The target is the bacterial bacillithiol system redox-active protein YtxJ.

Target sequence: MNKLQSVEDLAEALHESIERPILLFKHSLTCPISTRALNELQSYLEHADSRISYKLITVQTARGVSDEAASKLRLTHQSPQAILVRNGREVWSASHFDITASALAEAIRRAVG

Starting antibody Fv, with heavy (HC) and light (LC) chains each numbered sequentially: VH: QVQLQESGPGLVAPSQSLSITCTVSGFSLTSYSVNWVRQPPGKGLEWLGMIVYFGDKVYNSALKSRLSISKDNSKSQVFLKMNSLHTDDTARYYCARSSQYGMDYWGQGTTVTVSS VL: DIVLTQSPASLSASVGETVTITCRASGNIDKQLAWYQQKQGKSPQLLVYYASFLADGVPSRFSGSGSGTQYSLKINSLQPDDFGSYYCQHSYETITFGGGTKLEIK

Here is the predicted structure of the unmutated complex.
């Protein structure tokens, strides 16, 4: 999973989403619910679909990136938050307890199928 | 069994540095984050900072300039260093594991006294 | 940083009574609040996470509630083993503990 550490990294990821879908995951280092959601994502990644790219935004170390993602995608910031992006636009998102391995698998399958 | 054990110097002079080691067992430092929390005598809990399972660190903003947290995953050890000690740094120092539920396991703590 | 203000700072109650401890945040913490119990001379123990979920092994007479900036811990049918100090703690972007509430049994 690739960390986005600058607004330039985010711009590259959004551009990549024209060619292949990307999953952005917003993680808070201090939030237990975000830790739970990251564990769900890691469980999904055991059998990750290789046709999409997986990107991490850590709120504490990349606040500017997190804010820019919310602005560019016109999506209220949440942490944890999973966002599936195609053509620079959000096509699916989930927050908090809605982030499960099964929800990720279903959303990704639809985006590549 | 999940366990955390703090080991520190006991007595330290003002202006010196504090080093405390948290030795953990029953879980991997690559799977869980560890927090440092202190409690001055008769006072409340104060969070100092944490080291996340994949290595990132977050510090209490008021103390950040004096703190350094690190770990050795292979030795199951987490380290706290605090510079420029004052007598107000006298406290019981805890390490605590974070899980998806919060700080679910704590060490017994080690008392550090800062005095001439 | 977001400050947590607990009230009351101390209280006394009889066995069997119901008590409520409050925790006010200086800004919205989105239910990212936990409660800890610390018995005299012991390490803290997690009671409640995400404002209202009970940690494993915690009796159902404990309950947490709240959202936004206002949170509370309720202890029904107070037992002698419940005396000690109670701390709220938020995890919204950083971590801060409240000042604590000392619960003494009459």
């Amino acid at each position: 999973m690739n960390k986005l550490q600058s607004v330039e990294d985010l711009a590259e990821a959004l551009h990549e989403s024209i060619e292949r879908p990307i999953l952005l995951f917003k993680h808070s280092l201090t939030c237990p619910i975000s830790t739970r959601a990251l564990n769900e994502l890691q469980s999904y990644l055991e059998h990750a679909d290789s046709r999409i790219s997986y990107k991490l935004i850590t709120v504490q170390t990349a606040r500017g990136v997190s804010d820019e993602a919310a602005s560019k995608l016109r999506l209220t910031h949440q942490s944890p938050q999973a966002i599936l992006v195609r053509n620079g636009r959000e096509v699916w998102s989930a927050s908090h307890f809605d982030i499960t391995a099964s929800a990720l698998a279903e959303a990704i399958r639809r985006a590549v199928g | 069994q999940v366990q955390l054990q703090e080991s520190g110097p006991g007595l330290v002079a003002p202006s010196q540095s504090l080093s405390i080691t948290c030795t953990v067992s029953g879980f991997s430092l690559t799977s869980y984050s560890v927090n440092w929390v202190r409690q001055p005598p008769g006072k409340g809990l104060e969070w100092l900072g944490m080291i996340v399972y994949f290595g990132d660190k977050v510090y209490n903003s008021a103390l950040k300039s004096r703190l350094s947290i690190s770990k050795d995953n292979s030795k199951s050890q987490v380290f706290l260093k605090m510079n420029s000690l004052h007598t107000d740094d006298t406290a019981r120092y805890y390490c605590a594991r974070s899980s998806q539920y919060g700080m679910d396991y704590w060490g017994q703590g080690t008392t550090v006294t800062v005095s001439s | 940083d977001i400050v947590l203000t607990q009230s009351p700072a101390s209280l006394s109650a009889s066995v069997g009574e119901t008590v409520t401890i409050t925790c006010r945040a200086s800004g919205n913490i989105d239910k990212q609040l936990a409660w800890y119990q610390q018995k005299q001379g012991k390490s803290p123990q997690l009671l409640v996470y995400y404002a209202s979920f009970l940690a494993d092994g915690v009796p159902s007479r404990f309950s947490g509630s709240g959202s936004g900036t206002q949170y509370s811990l309720k202890i029904n049918s107070l037992q002698p083993d419940d005396f000690g100090s109670y701390y709220c703690q938020h995890s919204y972007e950083t971590i801060t503990f409240g000042g604590g509430t000392k619960l003494e049994i009459k």

All structures and binding effects described here are computed predictions, and none is an experimental measurement.

## Variant 1: HC G102Y

With HC G102Y, predicted affinity falls relative to the starting design. This CDR-H3 glycine grazes target P32, whereas the tyrosine variant cannot be placed reliably on the target. A bulky ring may not fit beside the proline.

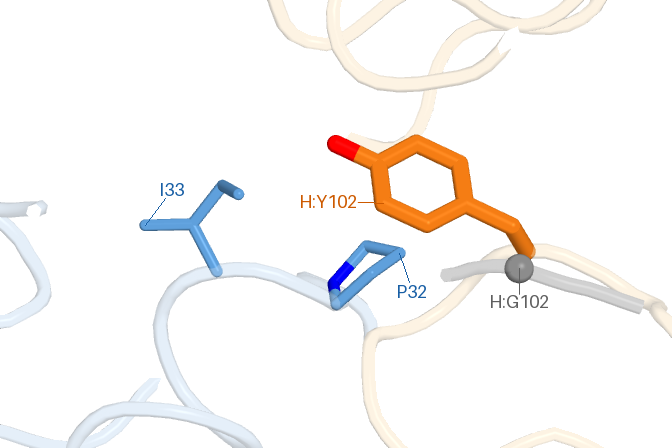
HC G102Y overlaid on the earlier pose near target P32 and I33, with the old residue gray, the new one orange and target residues blue. These views use one predicted model apiece and draw its polar contacts as dashes; the text follows the consensus of the predictions, so the two can differ.

## Variant 2: HC G102K

HC G102K is also computed to be unfavorable. Again, the glycine's faint contact with target P32 gives way to an uncertain binding mode. Since a flexible, charged side chain and an aromatic ring both fare poorly, limited space is a plausible cause, and glycine stays.

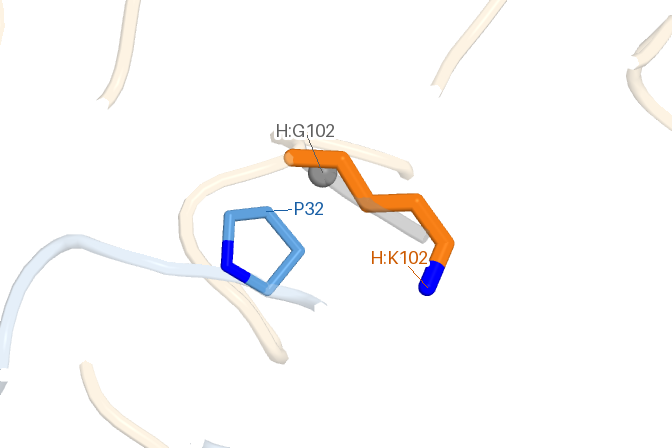
HC G102K overlaid on the earlier pose beside target P32.

## Variant 3: LC I95T

The LC I95T variant is a poorer predicted binder. The CDR-L3 isoleucine rests against target T30, and no dependable complex emerges with threonine. The smaller, more polar residue probably removes useful nonpolar surface.

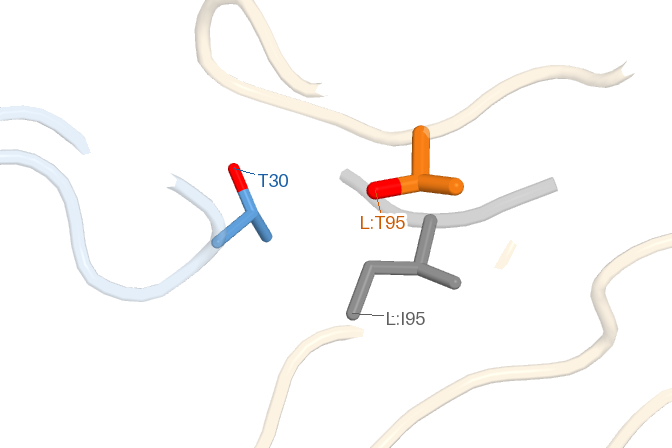
LC I95T next to target T30.

## Variant 4: HC Y101T

With HC Y101T, predicted affinity rises sharply, and this variant becomes the working design. Tyrosine and threonine both make only marginal contact with target P32, so the contacts do not explain the gain. A compact side chain may simply suit this part of CDR-H3 better.

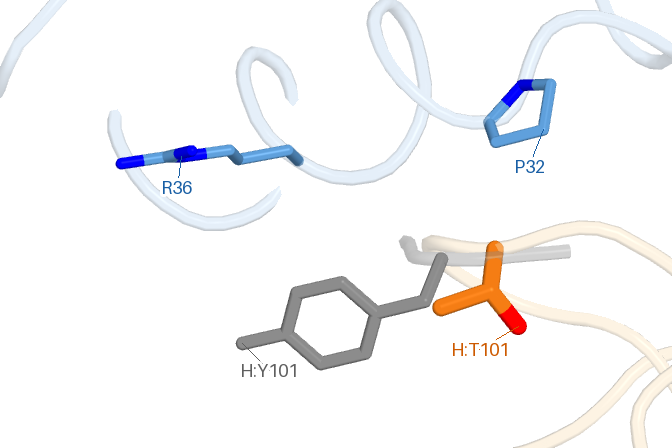
HC Y101T with target P32 and R36.

## Variant 5: HC D56E, HC S98T, LC T94G

Combining HC D56E, HC S98T and LC T94G gives a better predicted binder, and all three mutations enter the working design. HC E56 lies against target L29 as the aspartate did, while HC T98 brushes target P32 where serine had no stable contact.

LC G94 turns a glancing contact with target T30 into a backbone hydrogen bond. Its neighbor LC E93 switches its backbone bond from target Q60 to T30 and gains hydrogen bonds to target H77 and S79, although LC S91 loses its packing against T30. Glycine may let CDR-L3 settle differently, but this variant alone cannot apportion the credit.

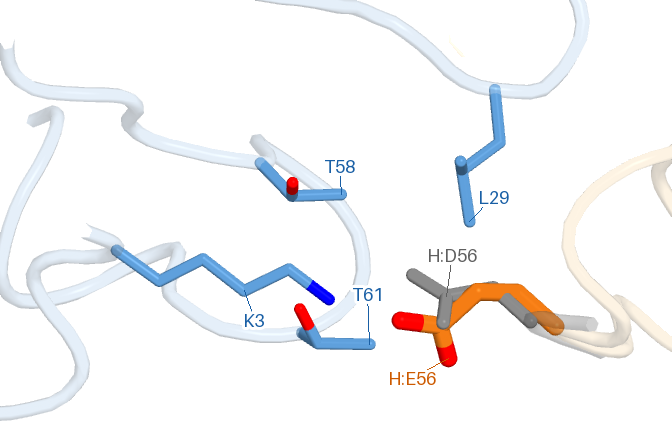
HC D56E among target K3, L29, T58 and T61.

## Variant 6: HC Y53K, HC S99E, LC G94D

Together, HC Y53K, HC S99E and LC G94D leave predicted affinity about level and are not kept. HC K53 trades the tyrosine's packing on target T35 for a hydrogen bond to target N39. HC E99 also bonds to N39 and lies against T35, which serine only skimmed. LC D94 retains the backbone bond to target T30. The new polar contacts may only repay the cost of shedding water.

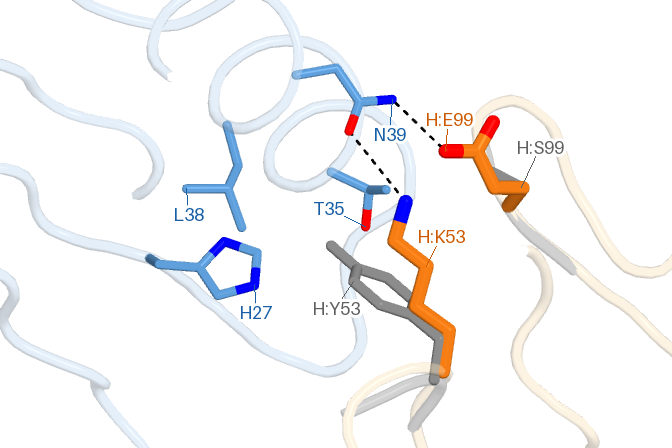
HC S99E and HC Y53K with target H27, T35, L38 and N39.

## Variant 7: HC Q100L, LC F53K, LC I95V

The set HC Q100L, LC F53K and LC I95V is computed to be unfavorable. HC L100 keeps the contact with target R36 and adds T35, while LC K53 and LC V95 still meet target F97 and T30, respectively. Losing an aromatic partner for F97 or shortening the side chain at T30 could weaken packing, but neither effect is isolated.

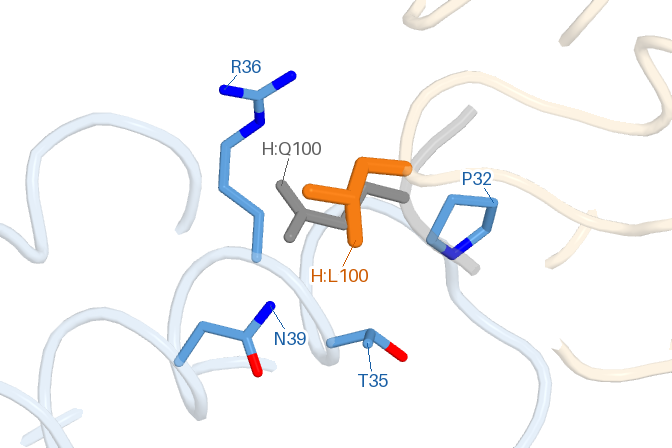
HC Q100L with target P32, T35, R36 and N39.

## Variant 8: LC E93I

LC E93I makes predicted affinity fall steeply. The glutamate forms a salt bridge with target R63, hydrogen bonds to H77 and S79, and packs against V59. Isoleucine loses all of these, leaving backbone bonds to target T30 and Q60, and LC G94 also loses its bond to T30. This polar patch appears to need a carboxylate, for which a hydrocarbon cannot substitute.

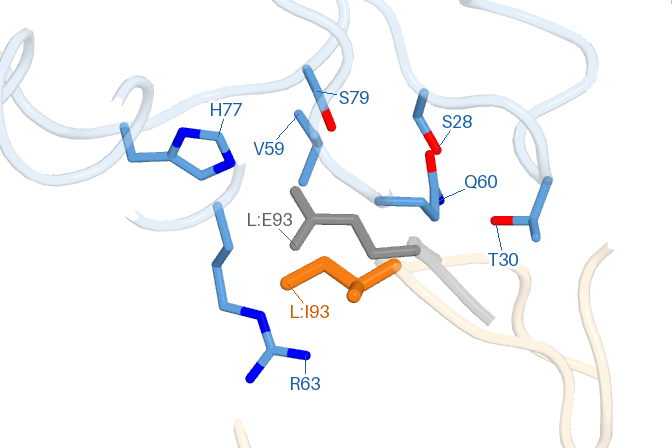
LC E93I among target S28, T30, V59, Q60, R63, H77 and S79.

## Variant 9: LC G94T

The reversion LC G94T yields a poorer predicted binder. The backbone bond from this position to target T30 fades to a slight touch, and LC E93 loses its bonds to target T30 and S79 while regaining that to Q60. New contacts between LC Y50 and target H96 do not compensate. This isolated change supports a contribution from glycine in variant 5.

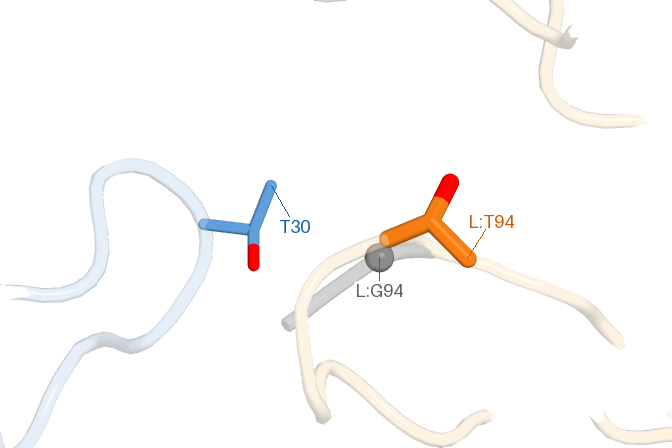
LC G94T beside target T30.

## Variant 10: LC Q32E

LC Q32E is computed to be roughly neutral, and glutamine is retained. Both residues sit against target C31, but glutamate loses the hydrogen bond to the backbone of target S79, possibly because it lacks the amide donor. That bond seems to contribute little on balance.

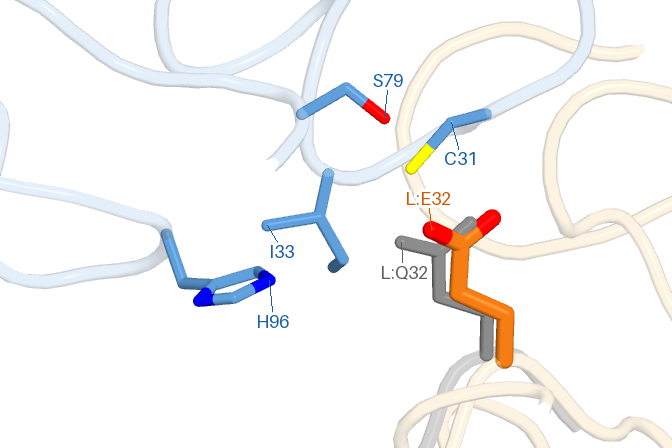
LC Q32E with target C31, I33, S79 and H96.

## Variant 11: HC S99D, LC Y92H, LC G94T

When HC S99D, LC Y92H and LC G94T are combined, predicted affinity falls. HC D99 and LC H92 give up faint contacts with target T35 and H77, respectively, and LC D30 loses its hydrogen bond to target H96. Here LC T94 keeps the backbone bond to target T30, so threonine does not always break it. The reversion may still contribute, given variant 9.

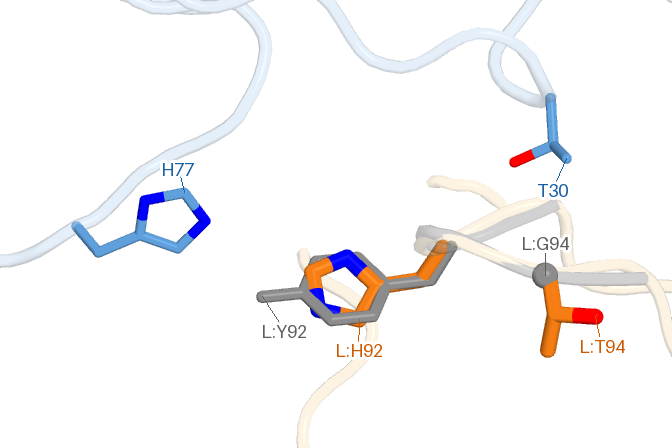
LC G94T and LC Y92H near target T30 and H77.

## Variant 12: HC Y53Q, HC Q100E, LC S91N

The variant carrying HC Y53Q, HC Q100E and LC S91N is a much poorer predicted binder. HC Q53 hardly reaches target T35, where tyrosine packed, and HC E100 stays against target R36 without forming a salt bridge. LC N91 keeps the backbone bond to target T30 and adds contact with P32. Lost ring packing or crowding at P32 could be responsible.

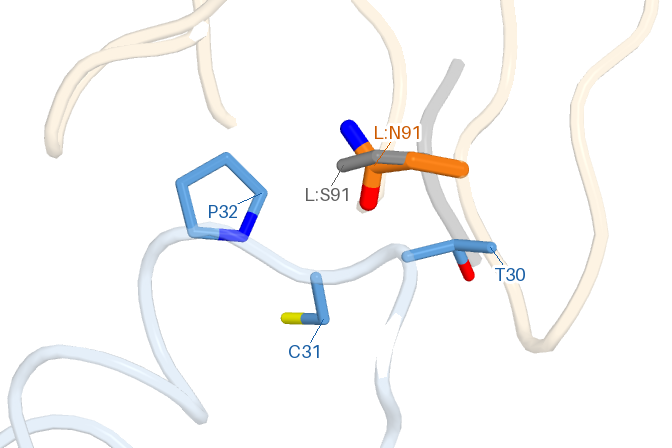
LC S91N with target T30, C31 and P32.

## Variant 13: HC Q100I, LC G94A, LC I95V

Jointly, HC Q100I, LC G94A and LC I95V are computed to be strongly unfavorable. HC I100 adds target F97 to the existing R36 contact, and both LC positions keep their interactions with target T30, so the contacts offer no clear explanation. LC I95V also appears in variant 7, which makes it a suspect, though it is not tested alone.

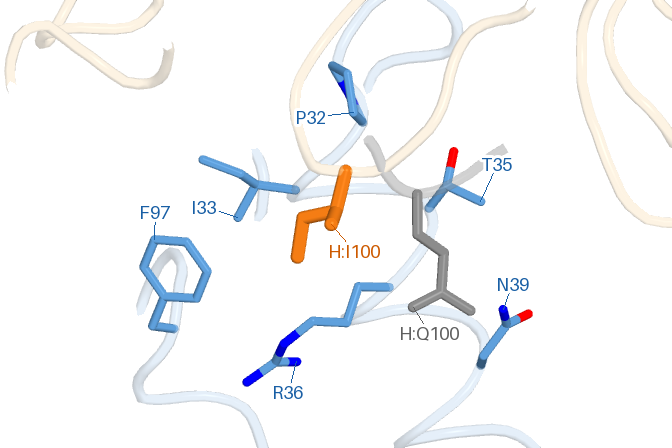
HC Q100I among target P32, I33, T35, R36, N39 and F97.

## Variant 14: LC Y50Q

With LC Y50Q, predicted affinity falls markedly. Glutamine still reaches target I33 and F97, but its polar amide probably covers this hydrophobic patch less well than the broad tyrosine ring. LC E93 also loses its backbone bond to target T30, suggesting that the disturbance spreads beyond CDR-L2.

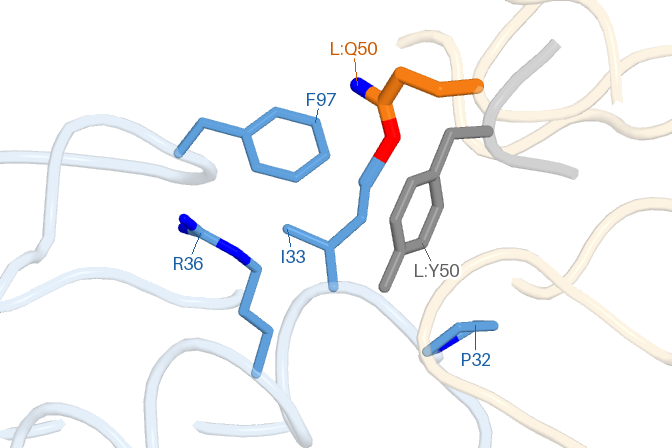
LC Y50Q with target P32, I33, R36 and F97.

## Variant 15: LC S91A, LC E93D, LC G94R

Introducing LC S91A, LC E93D and LC G94R produces a far poorer predicted binder. LC A91 preserves the backbone bond to target T30, but LC R94 does not. LC D93 keeps the salt bridge with target R63 yet loses the contacts with V59, H77 and S79. Aspartate may be too short to span this patch, although its neighbors change at the same time.

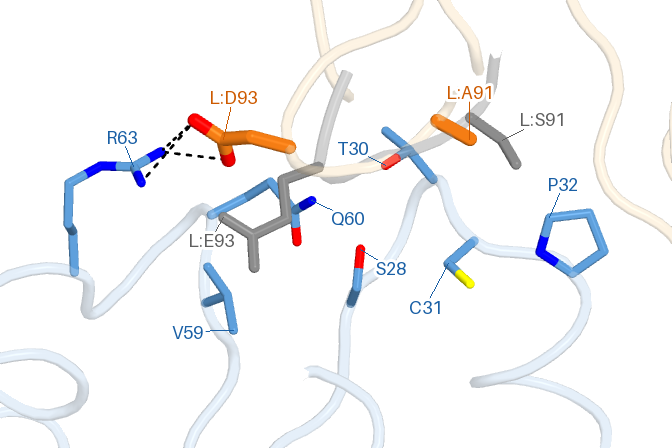
LC E93D and LC S91A with target S28, T30, C31, P32, V59, Q60 and R63.

## Variant 16: HC Q100T

After HC Q100T, predicted affinity is essentially unchanged, as is the working design. Threonine maintains the packing against target R36 and adds T35, while LC D30 loses its hydrogen bond to target H96. These changes may be minor or may offset each other.

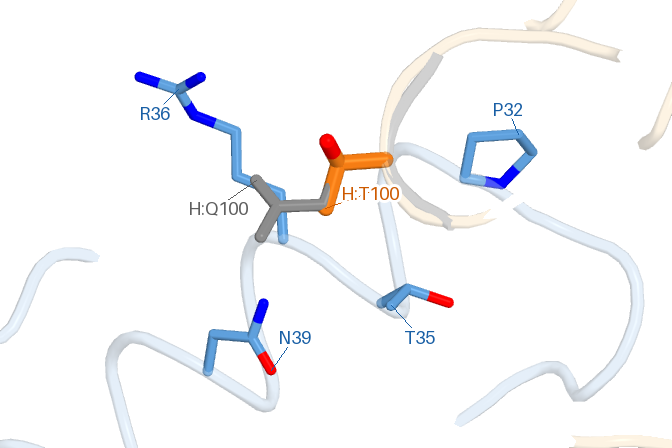
HC Q100T near target P32, T35, R36 and N39.

## Variant 17: HC F54I

HC F54I gives a comparable predicted binder and is not adopted. The CDR-H2 phenylalanine leans on target L38, whereas isoleucine makes no lasting target contact. The bond from LC D30 to target H96 disappears too, so neither interaction seems essential.

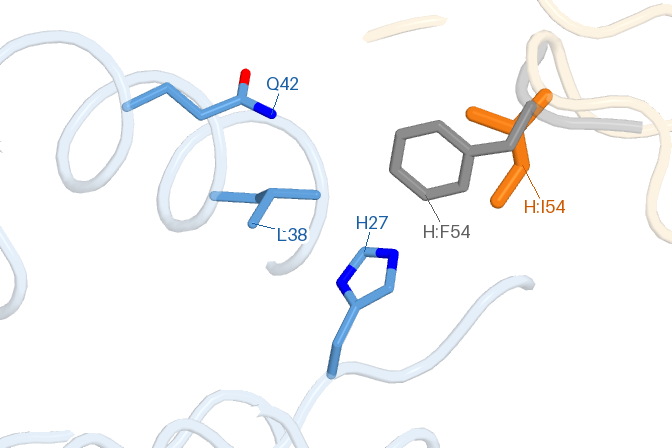
HC F54I with target H27, L38 and Q42.

## Variant 18: LC Y92L

LC Y92L is computed to be unfavorable. Tyrosine only skims target T30 and H77. Leucine gains a backbone hydrogen bond to target S28, but LC E93 loses its own to T30. The ring may help shape CDR-L3 despite making little direct contact.

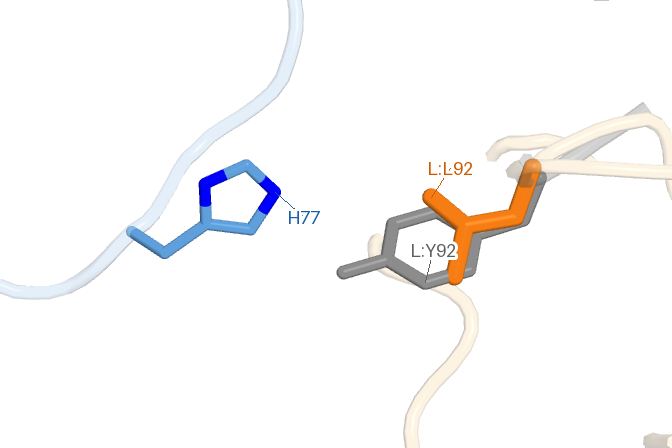
LC Y92L beside target H77.

## Final design and predicted preferences

The best design is variant 5, a far better predicted binder than the start. It carries HC D56E, HC S98T, HC Y101T and LC T94G.

Final sequences: VH: QVQLQESGPGLVAPSQSLSITCTVSGFSLTSYSVNWVRQPPGKGLEWLGMIVYFGEKVYNSALKSRLSISKDNSKSQVFLKMNSLHTDDTARYYCARTSQTGMDYWGQGTTVTVSS VL: DIVLTQSPASLSASVGETVTITCRASGNIDKQLAWYQQKQGKSPQLLVYYASFLADGVPSRFSGSGSGTQYSLKINSLQPDDFGSYYCQHSYEGITFGGGTKLEIK

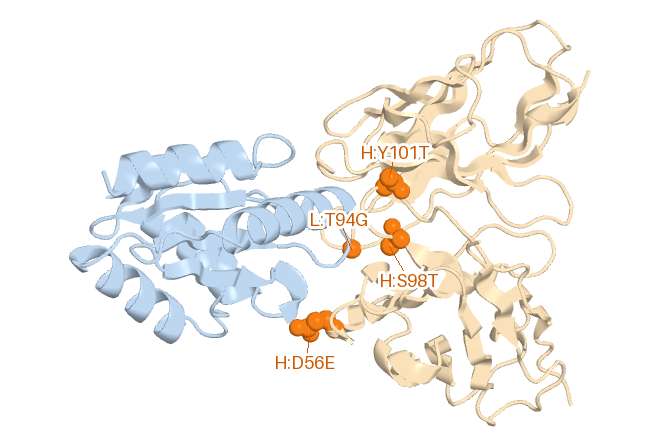
The final complex, with the target pale blue, the binder pale orange and side chains that differ from the start as orange spheres.

The predictions favor an interface centered on target T30, held by backbone hydrogen bonds from LC S91, E93 and G94. Nonpolar side chains at HC M50, V52 and V58 and at LC I95 cover target L29 and T30. Glutamate is preferred at LC 93, where it reaches target R63, H77 and S79, with tyrosine at LC 92 and glycine over threonine at LC 94. Tyrosine at LC 50 suits target I33 and F97, and small residues, HC T101 and G102, are favored near target P32.

There is more latitude at LC 32, HC 54 and HC 100, which accept glutamate, isoleucine and threonine, respectively. The predictions argue against large side chains at HC 102, threonine at LC 95, a hydrophobic replacement for LC E93, and removing the ring at LC 50 or 92.